The target was an SprT-like domain-containing protein from Paenibacillaceae: MGREVIALKKTELLAEQSRLLALANELARKHWGVEYTGTLTLTNRYWRRRWAMYRYLRNGEPIQDIYMSGPTNGERPEEDVIGSLLHELVHWRLHTLGLPASDIDREFIAECLRVGAPISGAGAAQKAYERYLQAEKEVA

The starting antibody Fv, numbered sequentially along its heavy (HC) and light (LC) chains, was: VH: QVQLQESGPGLVKPSQTLSLTCSFSGFSLSTAFVFLGWIRQPSGKGLEWLAHIWWNDRKYYNPSLKSRLTISKDTSKNQVSLKITSVTAADTAVYFCAHKTRSNPGKDYWGQGTLVTVSS VL: DIQMTQSTSSLSASVGDRVTITCRASQSILYVLNWYQQKPGKAVKLLIYYASNLASGVPSRFSGSGSGTDYTLTISSLQQEDFATYFCQQSLYNPLTFGQGTKLEIK

Predicted starting complex, target first:
Amino acid sequence: MGREVIALKKTELLAEQSRLLALANELARKHWGVEYTGTLTLTNRYWRRRWAMYRYLRNGEPIQDIYMSGPTNGERPEEDVIGSLLHELVHWRLHTLGLPASDIDREFIAECLRVGAPISGAGAAQKAYERYLQAEKEVA
Amino acid sequence: QVQLQESGPGLVKPSQTLSLTCSFSGFSLSTAFVFLGWIRQPSGKGLEWLAHIWWNDRKYYNPSLKSRLTISKDTSKNQVSLKITSVTAADTAVYFCAHKTRSNPGKDYWGQGTLVTVSS
Amino acid sequence: DIQMTQSTSSLSASVGDRVTITCRASQSILYVLNWYQQKPGKAVKLLIYYASNLASGVPSRFSGSGSGTDYTLTISSLQQEDFATYFCQQSLYNPLTFGQGTKLEIK
Repeated sequence: MGREVIALKKTELLAEQSRLLALANELARKHWGVEYTGTLTLTNRYWRRRWAMYRYLRNGEPIQDIYMSGPTNGERPEEDVIGSLLHELVHWRLHTLGLPASDIDREFIAECLRVGAPISGAGAAQKAYERYLQAEKEVA
Repeated sequence: QVQLQESGPGLVKPSQTLSLTCSFSGFSLSTAFVFLGWIRQPSGKGLEWLAHIWWNDRKYYNPSLKSRLTISKDTSKNQVSLKITSVTAADTAVYFCAHKTRSNPGKDYWGQGTLVTVSS
Repeated sequence: DIQMTQSTSSLSASVGDRVTITCRASQSILYVLNWYQQKPGKAVKLLIYYASNLASGVPSRFSGSGSGTDYTLTISSLQQEDFATYFCQQSLYNPLTFGQGTKLEIK
């Protein structure tokens, strides 16, 4: 809507980051029986068209980081924030298992559906989702 | 120390507008992820969430009452107000305000509540 | 709207008993569930958040569990001060919704 987006103080950003990391651990324990092994980083930049991402490389070195925007999350209801978090946790889980973990991979789509994580709205991911649904019908 | 105190009219006639004010101290509605909400409880019954307002002025209303509710804040006075239009006997309840910060989910704070009776 | 159902409205117990209070959501709430304690004349008190985490200052005899749609609050050894009404509340979806409450009474 036509609302102003409010930049966060550093302490506010870190408190929300700590909350989301704790929740990531809770979700990982409940869905997979393991702790989340990565970091969670909030940027203070507002994102219009992006909700979250999982980062697995930095300067050619492996990392495990869920990256979100504090100001963008401040404009979103809790179900959307947690949905995005769970979606990135599926990336983390499959990637650490050495399984196909991109938004278009069958294994990723299946795991998102299993844990109740949203599927990306991007066109390629939606096409992959349609293919997944068609393939499930043929096996039935 | 966080404190919240509800104030209201005590008695309201049917069809009138009920106005409630939550006065608070020990926190700021300008702090990110802070919100304050209104909850009511008819005598001997359960709790019903009515509305809440966030630090960034986002507002959420119970859809079953949405057309009758207005929530607003006055950050300079440390107050949040709720109005309920066209009241009936079904609006008789104890009204609570409550404060929570989403980034610290293990703490929230409630006022003691204020009784509002709708009667002719 | 997510309906929260506490099927037991009243429950009698003695000091020292283990007590379990149940709560069911009409659809999955992804563990985003609070338990509250209400006593007459006192402010409502948060006990459990995210289904299983103790709120600050809450005694360890309180615990929460559950997943998906089914959640429980357990008091492992009931104390005199625990006689109160207990509400579950989901905070994942708007409107935020409460269970009807379970009143815990002394036997």

All structures and outcomes were computed, and none was measured in the laboratory.

## Trial 1

What LC Y31→R produced was far weaker predicted binding than the starting design. The tyrosine, in CDR-L1, had rested against target L27, K30 and H31, whereas the variant could not be placed reliably. A positive charge beside target K30 may have been unwelcome.

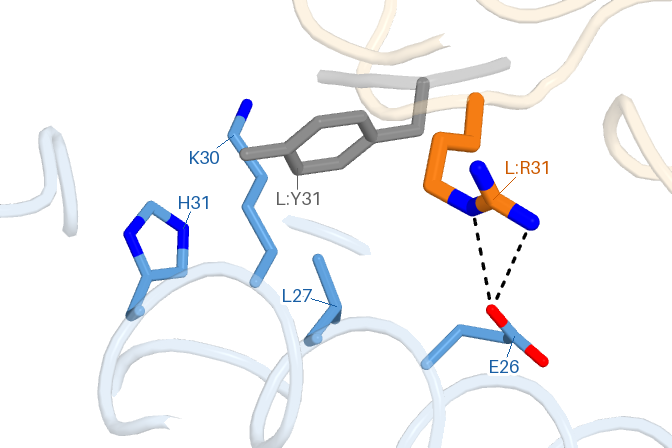
LC Y31→R beside target E26, L27, K30 and H31, with the old side chain gray, the new orange and target residues blue. Throughout, dashed lines are the polar contacts of just the one model drawn; a bond that most other predictions lack is treated as absent in the text.

## Trial 2

The variant combining HC N56→D, R102→E and S103→Q seemed, as modelled, to bind far less strongly than the running best. HC N56 had hydrogen-bonded to target E75, HC R102 had formed a salt bridge with target E78, and HC S103 had touched target A15 and E16. No dependable arrangement emerged, plausibly because two new acids faced an acidic surface.

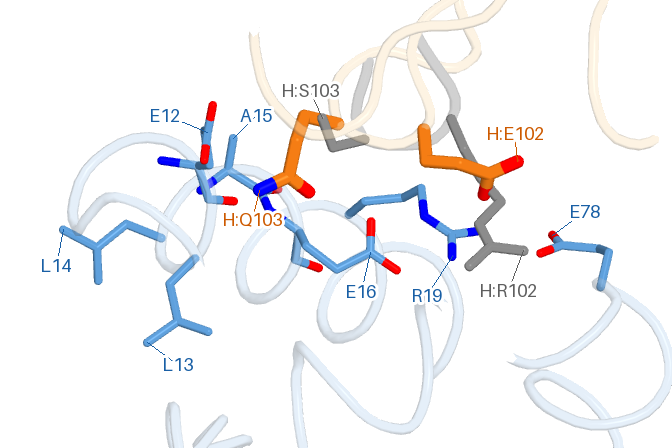
HC R102→E and S103→Q, overlaid on the earlier pose, near target E16, R19 and E78.

## Trial 3

Against the running best, HC W55→Y, HC N104→H and LC Y93→F were predicted to make a better binder, and all were carried forward. In CDR-H2, HC Y55 met target I6 where tryptophan had met target G74. HC H104 newly grazed target A15, and LC F93 kept the contact with target E79, although HC N56 lost its hydrogen bond to target E75. No single mutation could be credited.

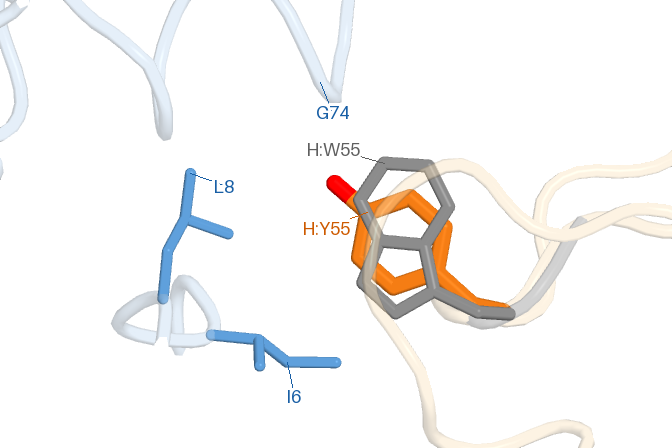
HC W55→Y with target I6, L8 and G74.

## Trial 4

For HC S103→Y with LC L30→W and L92→R, the computed effect on binding was strongly unfavorable. HC Y103 reached target L8, G70 and G74, and LC W30 reached target L23, E26 and K30. However, the binder shifted, separating HC T31 and A32 from target E12, and LC R92 lost the leucine's packing against target E78 and E79. The added bulk apparently cost more than it gained.

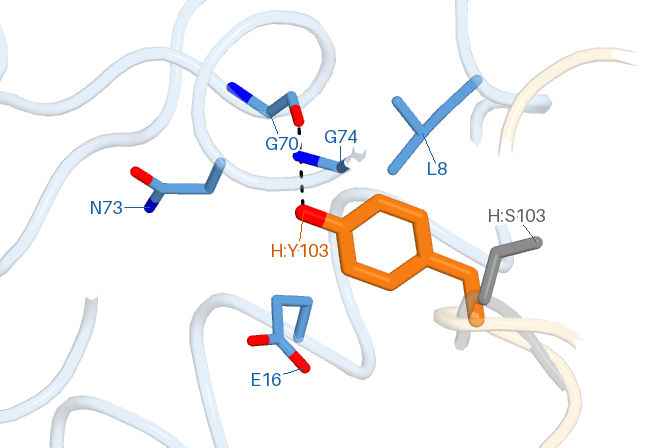
HC S103→Y near target L8, E16, G70 and G74, with the old binder overlaid on the new pose.

## Trial 5

HC A32→I produced much weaker predicted binding. This CDR-H1 alanine had nestled against target L8 and E12, hydrogen-bonding to the latter through its backbone. The variant had no trustworthy placement, suggesting that a branched side chain prevented so close an approach.

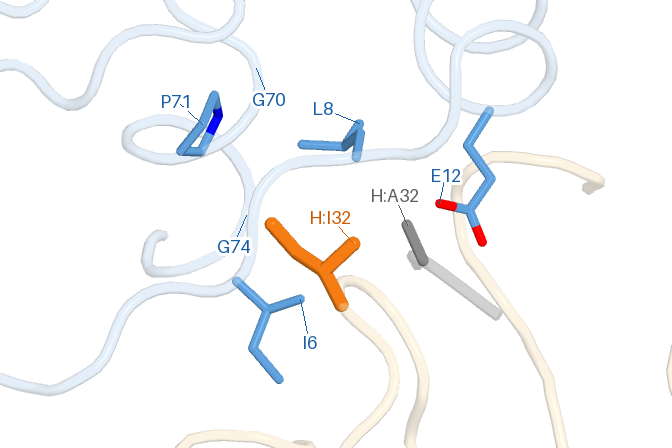
HC A32→I with target I6, L8 and E12.

## Trial 6

With HC F33→Y, R58→D and R102→V, the modelled variant appeared to bind far less strongly than the running best. HC F33 had lain against target L8, E16 and G74, while HC R58 and R102 had engaged target E75 and E78, respectively. The new contacts were uncertain, but an acid beside target E75 and the loss of side-chain hydrogen bonding at HC 102 were plausible liabilities.

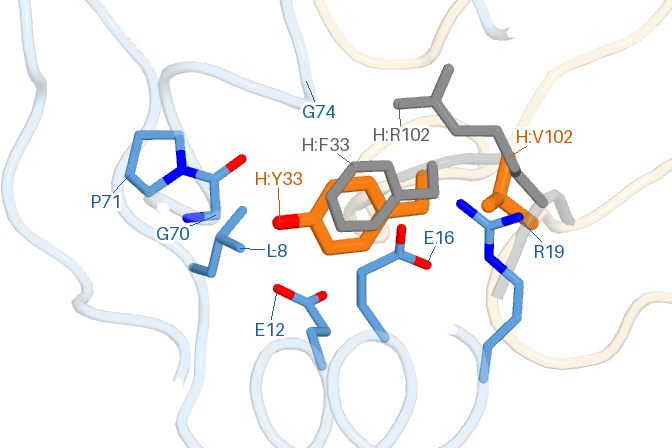
HC R102→V and F33→Y, overlaid on the earlier pose, near target L8, E16, R19 and G74.

## Trial 7

Against the running best, LC L30→Y, Y31→F and Y50→A were predicted to leave a much poorer binder. LC Y30 touched target K30, and LC F31 lay along target L23, E26 and L27. In CDR-L2, however, alanine gave up the tyrosine's hydrogen bond to target R19 and its packing against target L23, a loss the new rings may not have offset.

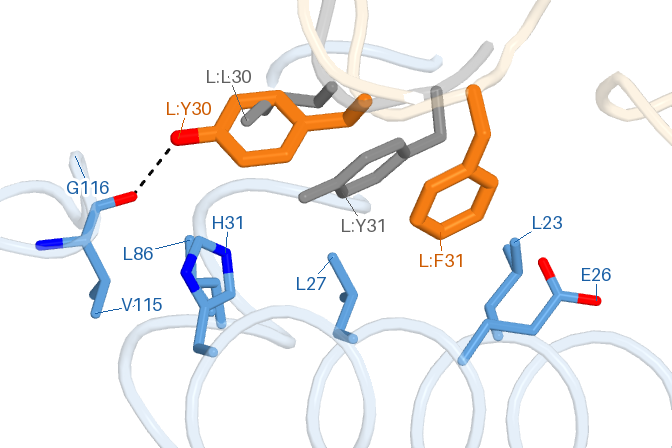
LC Y31→F and L30→Y with target L23, E26, L27 and L86.

## Trial 8

The expected effect of LC N53→Q, L92→R and F93→K was unfavorable for binding. In CDR-L3, LC R92 kept the backbone hydrogen bond with target E79 but lost the leucine's packing against target E78, E79 and I82. LC K93 still met target E79, and LC Q53 still only brushed target E26. New hydrogen bonds to target E79 seemingly did not replace the nonpolar contact.

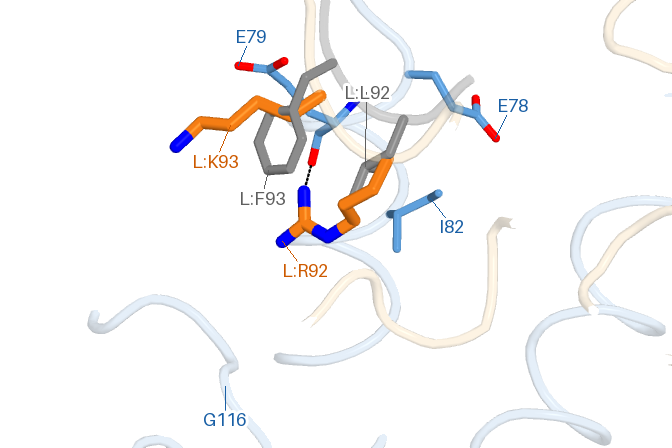
LC L92→R and F93→K with target E78, E79 and I82.

## Trial 9

What LC Y31→V produced was tighter predicted binding, and the variant became the running best. Valine retained contact with target L27 and K30 and added target E26. Elsewhere, LC S52 gained a hydrogen bond to target E26, LC Y50 settled against target R19, and HC R102 formed a salt bridge with target E16. A compact, uncharged side chain may have seated the light chain better against this helix.

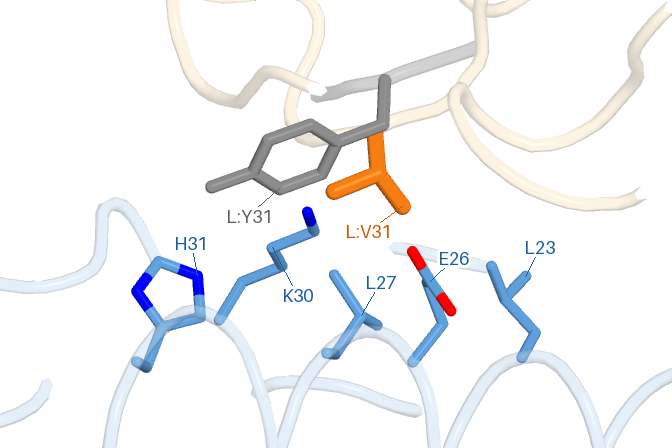
LC Y31→V with target E26, L27 and K30.

## Trial 10

The variant carrying HC L36→V, T101→N and R102→Q seemed, in prediction, to bind more strongly than the running best, and replaced it. Neither HC 36 nor HC 101 touched the target steadily, before or after. In CDR-H3, HC Q102 gave up salt bridges to target E16 and E78 but hydrogen-bonded to the latter and kept the backbone hydrogen bond to target R19. HC S103 also gained a hydrogen bond to target E16. Removing a positive charge beside target R19 probably helped, although that mutation was never tested alone.

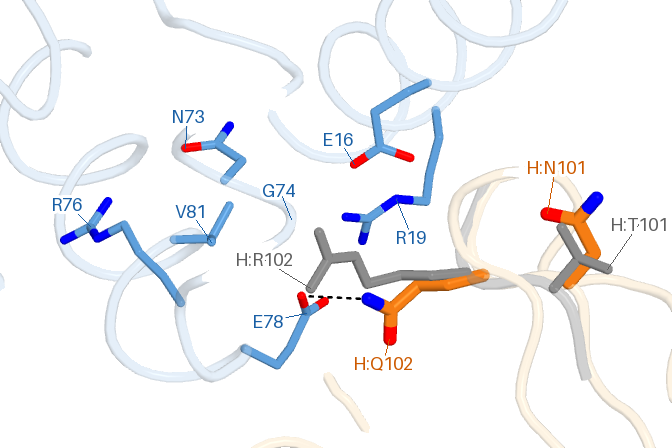
HC R102→Q and T101→N with target E16, R19 and E78.

## Trial 11

Against the running best, HC S103→R was predicted to give a far poorer binder. Serine had fitted against target A15 and E16 and hydrogen-bonded to the glutamate. Despite its complementary charge, arginine yielded no credible complex, perhaps because it was too large for the site.

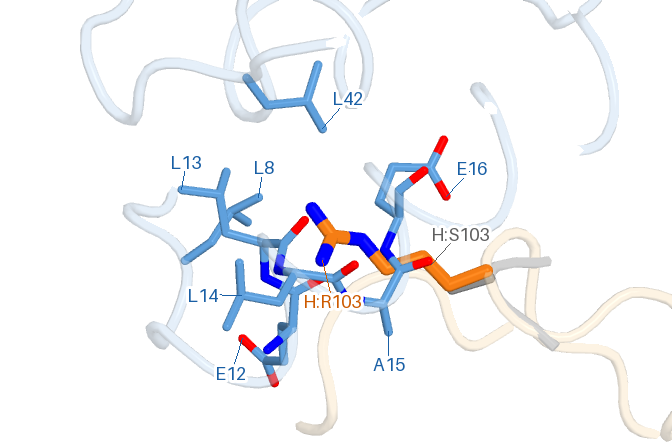
HC S103→R, overlaid on the earlier pose, near target E12, A15 and E16.

## Trial 12

For HC Y55→F, the computed effect on binding was about neutral, and tyrosine was retained. Both rings leaned on target I6, which suggested that the hydroxyl added little to this nonpolar contact.

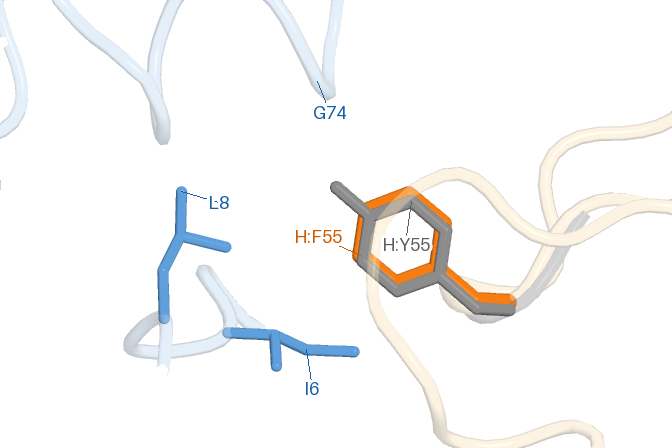
HC Y55→F with target I6, L8 and G74.

## Trial 13

LC Y50→W produced essentially unaltered predicted binding and was not adopted. Tryptophan spread across target R19, A22, L23 and E26 but lacked the tyrosine's hydrogen bond to target R19. LC N53 replaced LC S52 in bonding to target E26, while LC V31 lost contact with target E26 and L27. Gains and losses appeared to cancel.

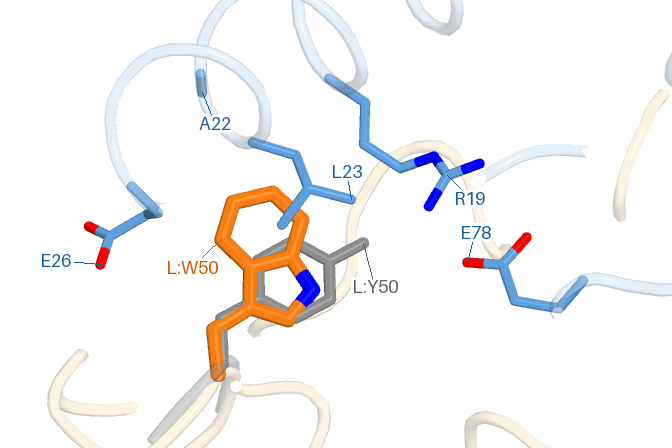
LC Y50→W with target R19, A22, L23 and E26.

## Trial 14

With HC A32→K, Q102→V and S103→Q, the modelled variant seemed to bind far less strongly than the running best. The original residues had hydrogen-bonded to target E12, E16, R19 and E78, and their replacements gave no reliable arrangement. Crowding at HC 32 and 103, or the missing amide at HC 102, could each have contributed.

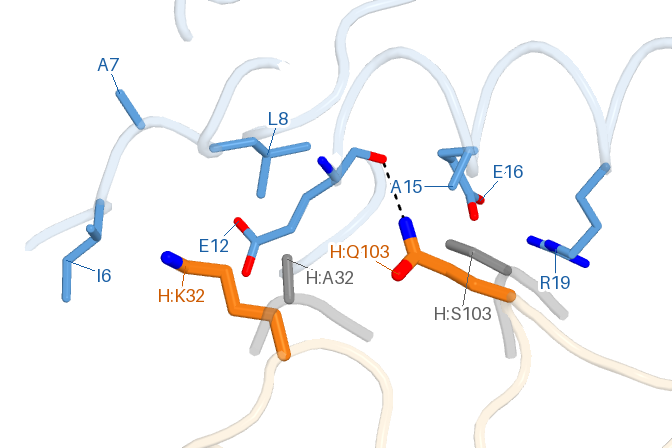
HC S103→Q and A32→K with target L8, E12, A15 and E16.

## Trial 15

HC R58→Y, HC H104→Y and LC S91→T were predicted to leave binding roughly unchanged, so the running best stood. HC Y58 rested against target R3 and E75 without the arginine's hydrogen bonds to the backbone of target G74 and R76, and HC N56 lost a regained bond to target E75. Fuller contact between HC Y104 and target A15 may have compensated. LC T91, like the serine, scarcely reached target E78.

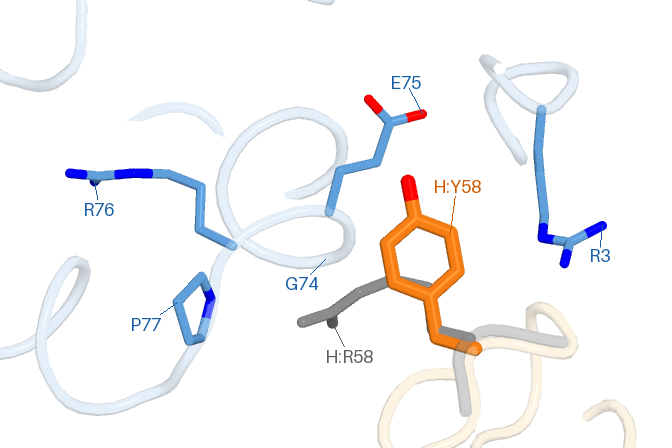
HC R58→Y with target R3, G74, E75 and R76.

## Trial 16

The predicted effect of HC Y60→Q with LC Y50→L and S52→E was strongly unfavorable for binding. HC Y60 had only skimmed target R76 and P77, whereas LC Y50 and S52 had hydrogen-bonded to target R19 and E26, respectively. The variant could not be positioned with confidence, possibly because it removed the first bond and set an acid against target E26.

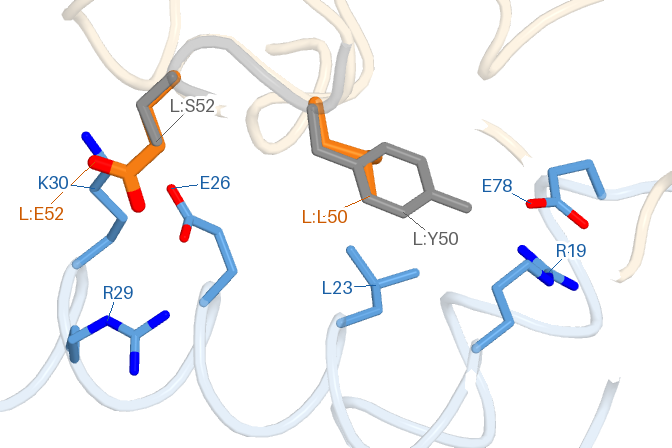
LC Y50→L and S52→E, overlaid on the earlier pose, near target R19, L23 and E26.

## Trial 17

What HC F33→R, Y55→S and R58→W produced was far weaker predicted binding. The HC F33 and Y55 rings had covered target I6, L8, E16 and G74, while HC R58 had bonded to the nearby target backbone. No convincing complex remained, and removing both rings from this partly nonpolar patch was a plausible cause.

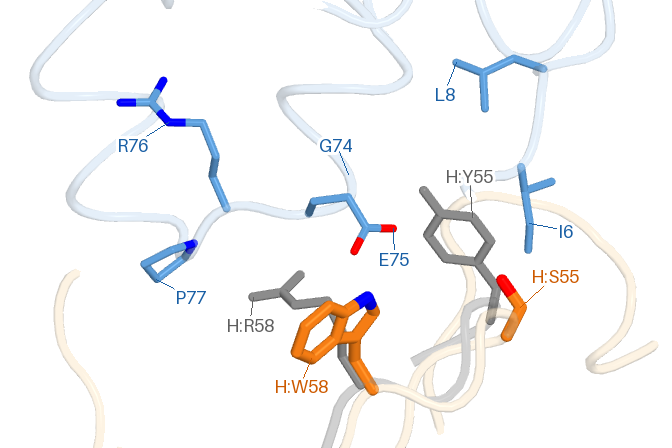
HC R58→W and Y55→S, overlaid on the earlier pose, near target I6, G74, E75 and R76.

## The final design

The overall best came from trial 10 and was predicted to bind far better than the start. It carried HC L36→V, W55→Y, T101→N, R102→Q and N104→H, with LC Y31→V and Y93→F.

Its sequence was: VH: QVQLQESGPGLVKPSQTLSLTCSFSGFSLSTAFVFVGWIRQPSGKGLEWLAHIWYNDRKYYNPSLKSRLTISKDTSKNQVSLKITSVTAADTAVYFCAHKNQSHPGKDYWGQGTLVTVSS VL: DIQMTQSTSSLSASVGDRVTITCRASQSILVVLNWYQQKPGKAVKLLIYYASNLASGVPSRFSGSGSGTDYTLTISSLQQEDFATYFCQQSLFNPLTFGQGTKLEIK

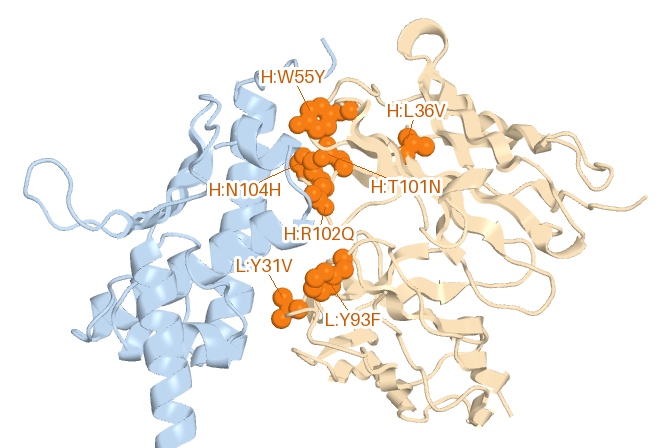
The whole final complex, with the target pale blue, the binder pale orange and side chains differing from the start as orange spheres.

In the heavy chain, the predictions favored small residues at HC 32 and 103, against target E12, A15 and E16, and aromatic rings at HC 33 and 55, over target L8 and I6. They also favored a neutral, polar side chain at HC 102, between target R19 and E78. HC N56 and R58 supplied hydrogen bonds along target G74 to R76, although a variant with tyrosine at HC 58 was tolerated.

In the light chain, they favored a compact nonpolar residue at LC 31, an aromatic ring at LC 50 against target R19 and L23, a small hydrogen-bond donor at LC 52 facing target E26, and nonpolar residues at LC 92 and 93 around target E79 and I82.

The changes to avoid, by these predictions, were added bulk at HC 32 or 103, acids facing target glutamates, and arginine at LC 31 or 92. The preferences at HC 32, HC 103 and LC 31 were the firmest, because single mutations isolated them, whereas most others were inferred from mutations made together.